Sequence variants of a minibinder against a Staphylococcus helix-turn-helix domain protein

Target, a helix-turn-helix domain protein from Staphylococcus: MTVLINSSTLKKAMFLKGFNLSDLAIKTEVSPTYLSQIVNGKKVPSPKLAKKIANALDVEIEEIFEFEVKEA

Starting binder: SSRAARILRAAIDEAERKVASPEFRRLGPANRADLRRRLARLRAALDAKGVPDLDDIEEIMGKKPPKPPKDPSLLEQILDIVYDAAMEAIDLQ

Modelled complex:
Amino acid sequence: MTVLINSSTLKKAMFLKGFNLSDLAIKTEVSPTYLSQIVNGKKVPSPKLAKKIANALDVEIEEIFEFEVKEA
Amino acid sequence: SSRAARILRAAIDEAERKVASPEFRRLGPANRADLRRRLARLRAALDAKGVPDLDDIEEIMGKKPPKPPKDPSLLEQILDIVYDAAMEAIDLQ
């Protein structure tokens, strides 16, 4: 399973919730440095972290993250 | 696979060398020691269970450091080394 991130949608969700990186880092229990890389599309979050981010922002996980499942 | 494990192990070795370098003294002793502990934990997990999944790598490497880094670019370098190798290793599984 591959997690794909829509950085602009994630940043919009943060803006609408009123969360900066520090706020989201506290809620999701990861470093602001790592979280910044995710928000800017430089790193792919784990599925567990992707769910935590969506929950913290009160959005559906599919609004921010796309999951690619490839079956042979 | 043993190839995937070797890729991640090489990245852990490289990260450890960078943390030991003079440049990384700028992290301060607490953050350097913490980073060494995380890399040792990652190596132990690799040796015991093989290539960890992304949740496990994130649990070890993604946590907040003991002190806020004055220059986060040093932490970013270590994260880049480990995560790039981890994604390659997971892809080979």

All structures and outcomes below are computed predictions, not measurements, and real binding may differ.

(1) Once E16->Q + K63->R is introduced, the starting design is predicted to become a weaker binder. Binder E16, in helix 1, has no lasting contact with the target, while loop residue K63 only grazes target E29 and S31. The variant cannot be placed reliably, which these marginal contacts do not explain. The starting design remains the incumbent, the best design so far.

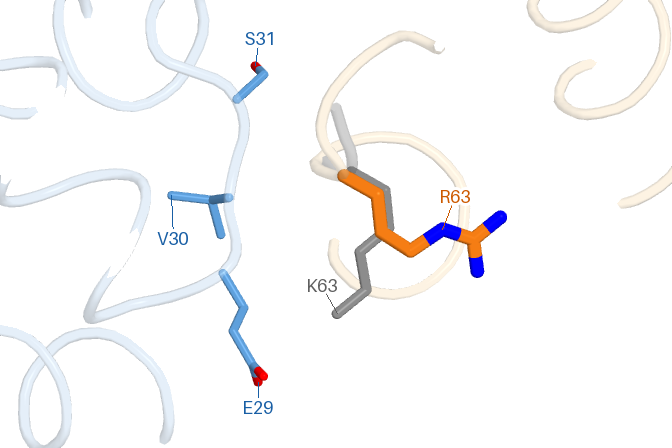
K63->R beside target E29, V30 and S31, with the old side chain in gray, the new one in orange and target residues in blue. The close-ups each come from a single predicted structure, whose polar contacts are dashed; only those that persist from model to model count as bonds in the text.

(2) The K64->P + P65->M variant is predicted to bind far more strongly. Both original loop residues only brush target S31. The new P64 rests against target E29, V30 and S31, M65 makes no persistent contact, and binder P72 gains packing against target T33. Moving the rigid proline one place earlier may shape the loop to fit this target segment, although neither edit is tested alone. Both are carried forward in the new incumbent.

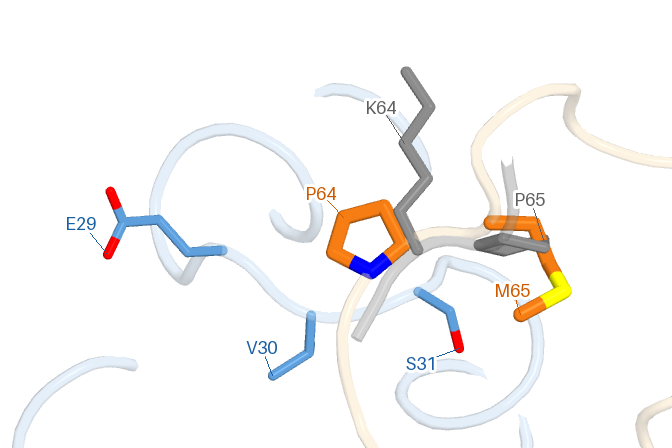
K64->P + P65->M beside target E29, V30 and S31.

(3) What D55->N + L74->A produces is much weaker predicted binding. In the incumbent, D55 of helix 4 hydrogen-bonds to target S46 and the backbone of K48, whereas L74 of helix 5 has no stable partner on the target. The variant has no dependable bound structure. A neutral amide may support those bonds less well, or alanine may loosen the binder's own packing. Neither edit is kept.

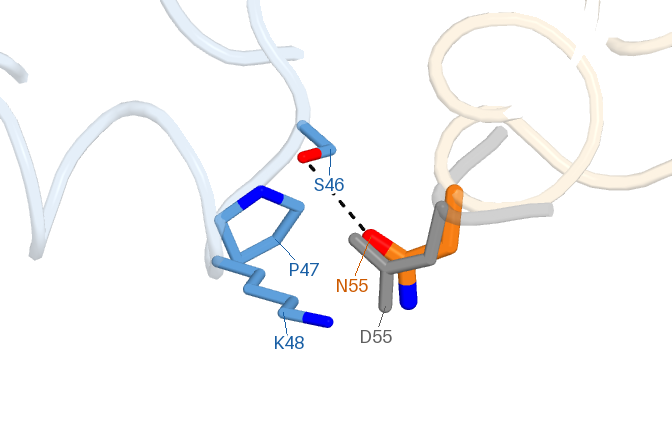
D55->N near target S46, P47 and K48.

(4) In the L54->M + E58->D variant, predicted recognition of the target is about equal to that of the incumbent, which is retained. Both edits lie in helix 4. Methionine lies against target S46 as leucine does. Aspartate preserves the glutamate's hydrogen bonds to target Y34 and S46, including the S46 backbone, but no longer reaches target L49. The carboxylate therefore seems to matter more than the length of the side chain.

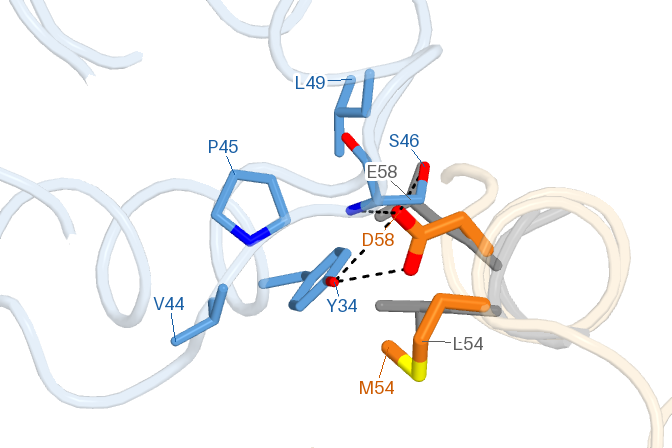
L54->M + E58->D with target Y34, P45, S46 and L49.

(5) When E58->D + E76->D is modeled, the complex is greatly destabilized. Binder D58 again keeps its hydrogen bonds. In helix 5, residue 76 trades packing against target T33 for a hydrogen bond to target Q37, and binder L79 picks up contact with T33. Since D58 is tolerated in variant 4, suspicion falls on the shortening of E76 or on the combination. The incumbent stands.

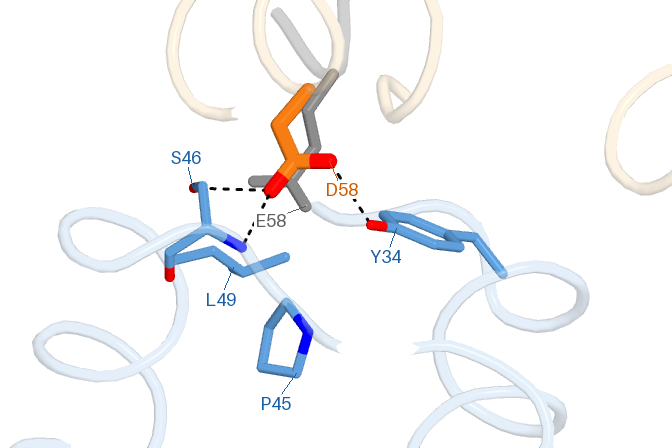
E58->D among target Y34, P45, S46 and L49.

(6) The binder with K63->E + E76->Y is expected to bind far less avidly than the incumbent. One edit reverses a loop charge at the fringe of target E29, V30 and S31; the other puts a bulky ring where binder E76 meets target T33. No reliable complex emerges, so repulsion from target E29 and crowding near T33 are only possibilities. Both edits are dropped.

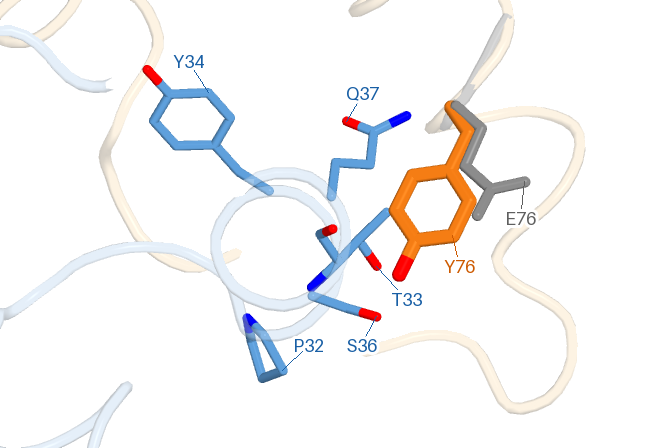
E76->Y laid onto the incumbent's pose, near target T33, Y34 and Q37.

(7) Once K63->R + P64->F + L79->Q is introduced, the design is expected to become a much weaker binder. R63 brushes only target S31, while F64 keeps the proline's partners and adds target A25 and P32. In helix 5, Q79 still lies against target Y34. The wider loop contact does not save the variant, perhaps because proline's rigidity is lost or because a polar amide suits the tyrosine ring less well than leucine.

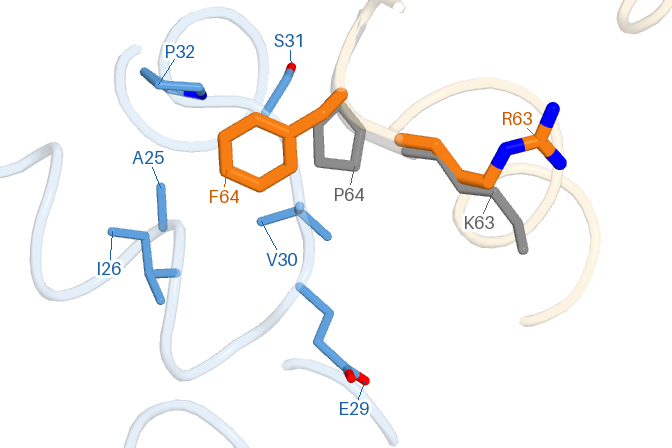
P64->F + K63->R with target A25, E29, V30, S31 and P32.

(8) The E58->D + E59->S variant is predicted to bind less strongly and is set aside. Binder D58 holds its hydrogen bonds but loses target L49, and S59 gives up the glutamate's faint contact with target K48. Removing a negative charge near that lysine may cost some attraction, which can act even without close packing.

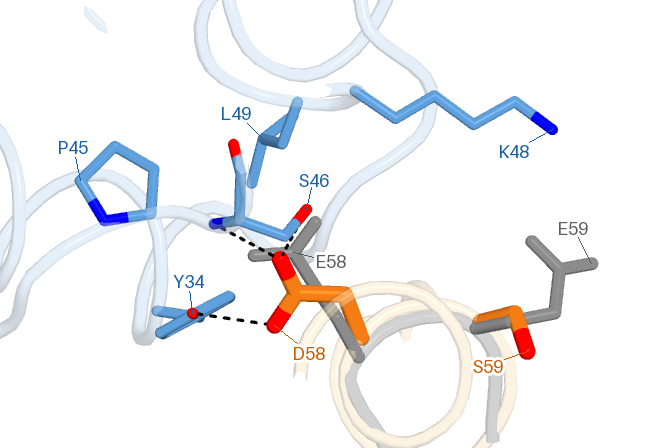
E58->D + E59->S with target Y34, S46, K48 and L49.

(9) What D55->L + D80->I produces is far weaker computed binding. The incumbent's D55 hydrogen-bonds to target S46 and the K48 backbone, and its D80, in helix 5, forms a hydrogen bond with target Q37 and a salt bridge with target K43. Hydrocarbon side chains can supply none of these bonds, a plausible reason why the variant finds no convincing position on the target.

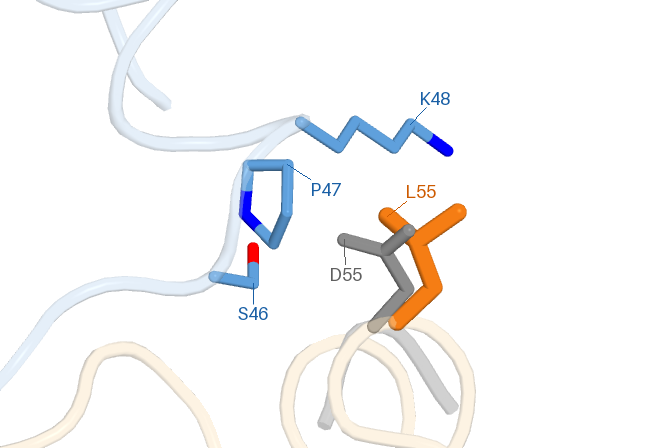
D55->L laid onto the incumbent's pose, beside target S46, P47 and K48.

(10) In the L54->R + E58->D + G62->N variant, predicted recognition is much poorer than in the incumbent. Before the edits, binder L54 and E58 both engage target S46, and loop residue G62 shares a backbone-to-backbone hydrogen bond with target S31. Afterwards the binding geometry is uncertain. Given the earlier tolerance of D58, the long, charged arginine or an altered loop around the asparagine is the likelier cause.

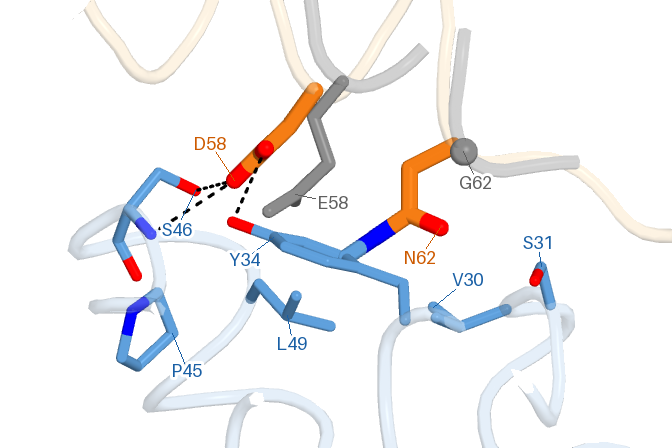
E58->D + G62->N with target S31, Y34, S46 and L49.

(11) When E58->D + P64->Y + Y83->F is modeled, the complex is strongly destabilized. Binder D58 behaves as in variant 4. Y64 extends the loop's packing to target A25 and P32 and hydrogen-bonds to the backbone of target I26. In helix 5, F83 retains the tyrosine's packing against target Y34 and K43. The contacts give no clear reason for the decline, though a ring again displaces the loop proline.

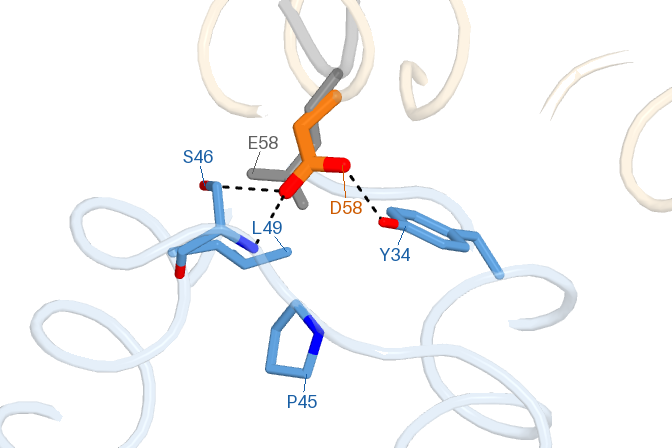
E58->D beside target Y34, P45, S46 and L49.

(12) The binder with D55->F + D80->W is expected to bind much less avidly than the incumbent. Aromatic rings replace the aspartates that bond to target S46 and K48 from helix 4 and to target Q37 and K43 from helix 5, and no trustworthy complex results. As in variant 9, hydrophobic surface appears to be a poor substitute for this pair of polar groups.

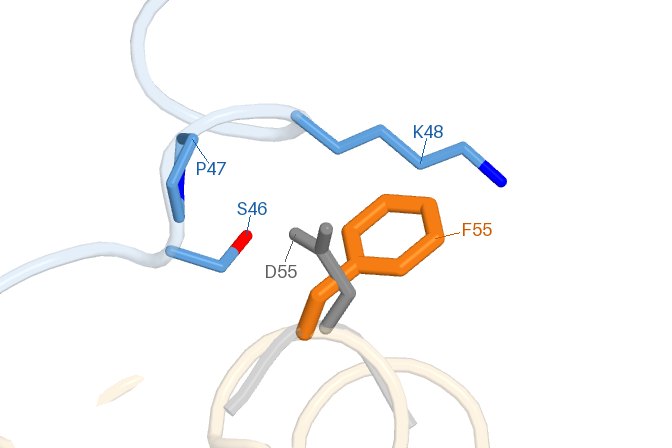
D55->F superimposed on the incumbent's pose, near target S46, P47 and K48.

(13) Once E58->Q + D80->K is introduced, the design is predicted to become a far weaker binder. Glutamine neutralizes the group that hydrogen-bonds to target Y34 and S46, and lysine puts a positive charge where binder D80 pairs with target K43. The variant's placement is unresolved. Weakened hydrogen bonds and repulsion between lysines are both plausible, and their shares cannot be separated.

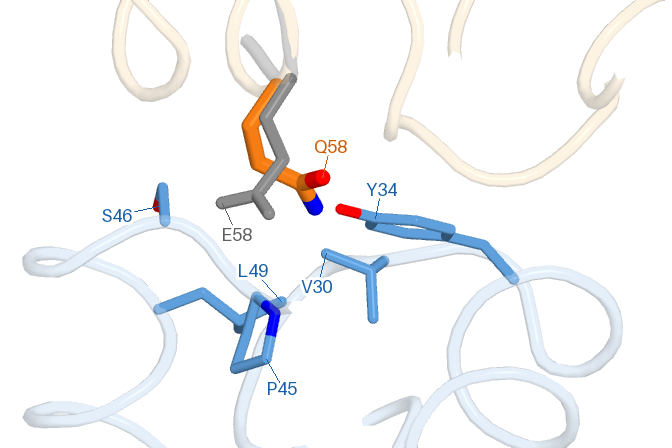
E58->Q laid onto the incumbent's pose, among target Y34, S46 and L49.

(14) The D55->R + E58->V + G62->K variant is predicted to bind far less strongly. It removes both helix 4 carboxylates that bond to target S46 and adds a long side chain to the residue whose backbone pairs with target S31. No bound arrangement is well supported. The shift toward positive charge may also be unwelcome on a surface bearing target K43 and K48.

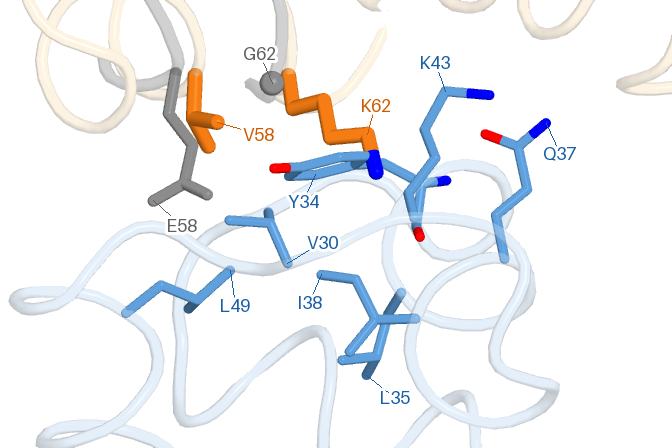
E58->V + G62->K overlaid on the incumbent's pose, with target V30, Y34, K43 and L49.

(15) What P64->Y + L79->E produces is much weaker modeled binding. Binder Y64 hydrogen-bonds to the backbones of target A25 and I26 and lies against A25, V30 and P32, abandoning E29 and S31. Binder E79 touches target T33 as well as Y34, and binder D84 gains a salt bridge to target K43. These additions may be outweighed by losing the proline or by setting a charge against the target's ring. Variant 2 remains the incumbent.

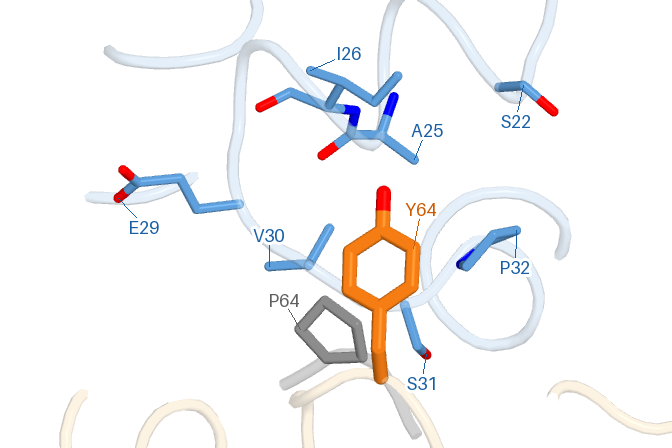
P64->Y with target A25, I26, E29, V30, S31 and P32.

(16) In the D55->N + G62->F + K63->R variant, predicted recognition is improved over the incumbent. Binder F62 keeps the backbone hydrogen bond to target S31 and adds packing against target Y34. N55 loses the aspartate's hydrogen bonds and instead leans on target K48, while R63 still only skims target E29, V30 and S31. Elsewhere, binder L54 gains contact with target P45, and binder L79 with target T33. The new aromatic contact is an appealing explanation, since the other two edits earlier appear in poorer variants, but it is not isolated. All three edits enter the new incumbent.

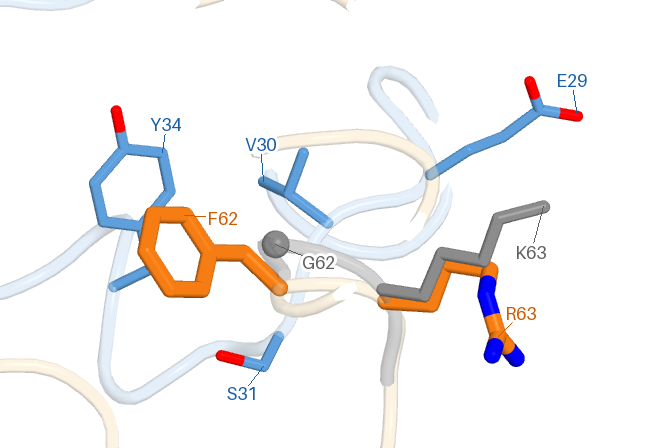
G62->F + K63->R beside target E29, V30, S31 and Y34.

(17) When L54->P + Y83->F is modeled, the complex is severely destabilized. In the incumbent, L54 sits against target P45 and S46, while Y83 lies against target Y34 and K43 and now hydrogen-bonds to the V44 backbone. The variant cannot be positioned with confidence. Proline may distort helix 4, and phenylalanine lacks the hydroxyl for that bond, so either edit could contribute.

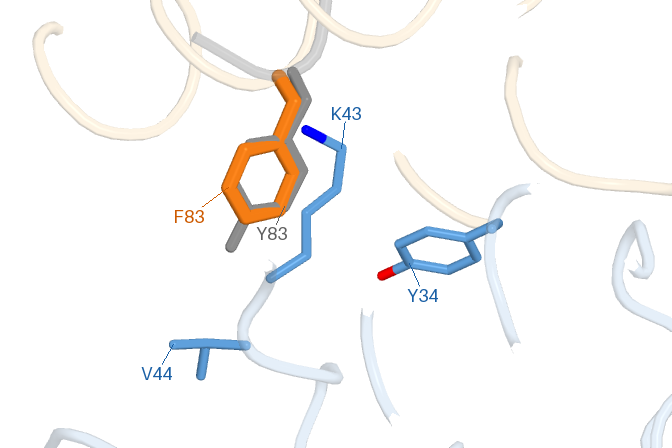
Y83->F near target Y34, K43 and V44.

(18) The binder with L75->F + E76->N + L79->F is expected to bind less avidly than the incumbent. Along helix 5, F75 loses the leucine's slight touch on target T33, and N76 only grazes target T33 and Q37 where glutamate packs against T33. F79 keeps target T33 but exchanges Y34 for S31. Looser coverage of the target helix carrying T33 and Y34 may account for the decline.

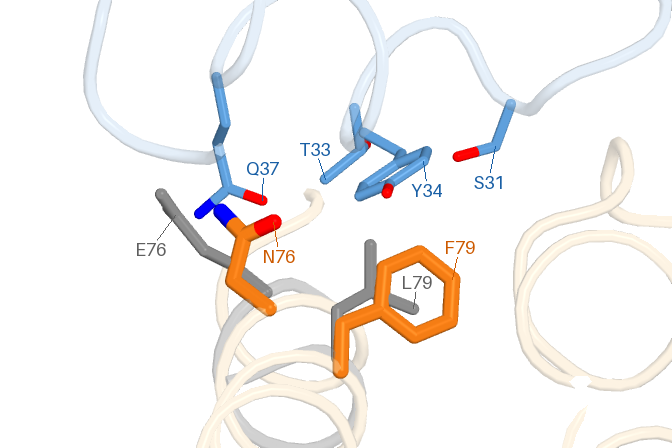
L79->F + E76->N with target S31, T33, Y34 and Q37.

(19) Once L79->F + D80->L + Y83->R is introduced, the design is predicted to become a much weaker binder. The edits replace the helix 5 face that meets target T33, Y34, Q37, K43 and V44, and no credible complex is obtained. Removing the salt bridge while bringing arginine near target K43 could turn attraction into repulsion, and the larger residue at binder position 79 may fit poorly too.

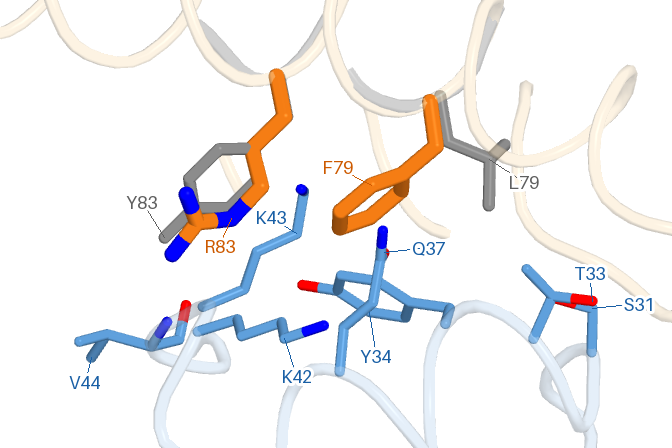
L79->F + Y83->R laid onto the incumbent's pose, with target T33, Y34, Q37, K43 and V44.

The best design overall is variant 16, which carries D55->N + G62->F + K63->R + K64->P + P65->M. Its interface is confidently modeled, and it is predicted to bind far better than the starting design.

Final binder: SSRAARILRAAIDEAERKVASPEFRRLGPANRADLRRRLARLRAALDAKGVPDLNDIEEIMFRPMPKPPKDPSLLEQILDIVYDAAMEAIDLQ

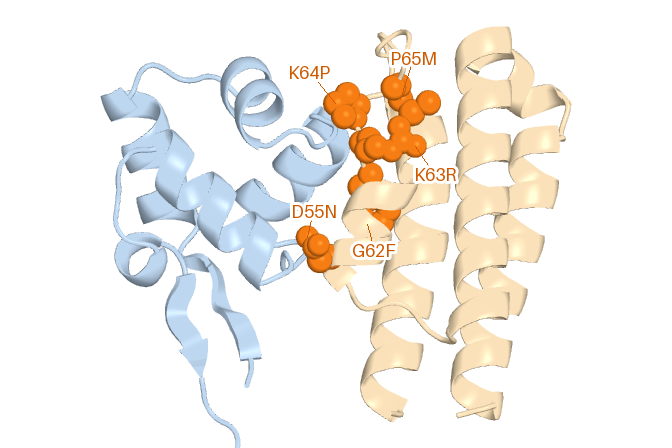
The final complex, with the target in pale blue, the binder in pale orange and side chains that differ from the start as orange spheres.

The predictions favor a binder that surrounds target Y34 from helix 4, helix 5 and the loop between them. Helix 4 does best with a hydrophobic residue at 54, leucine or methionine, against target S46, and a carboxylate at 58 bonded to target Y34 and S46. Binder position 55 suits a small polar residue, either aspartate or, alongside F62 and R63, asparagine. The favored loop pairs its backbone with target S31, lays F62 against target Y34 and sets P64 against target E29 and V30. Helix 5 is best served by E76 against target T33, L79 against target T33 and Y34, D80 bonded to target Q37 and K43, and Y83 reaching target Y34, K43 and the V44 backbone.

The predictions disfavor variants with aromatic rings at binder position 64, proline or arginine at 54, bulky residues at 55, polar or aromatic replacements for L79, substitutions of E76 or Y83, or loss of the acid at 58 or 80. Because every variant combines edits, these preferences are inferences. Additional contacts alone do not ensure better predicted binding.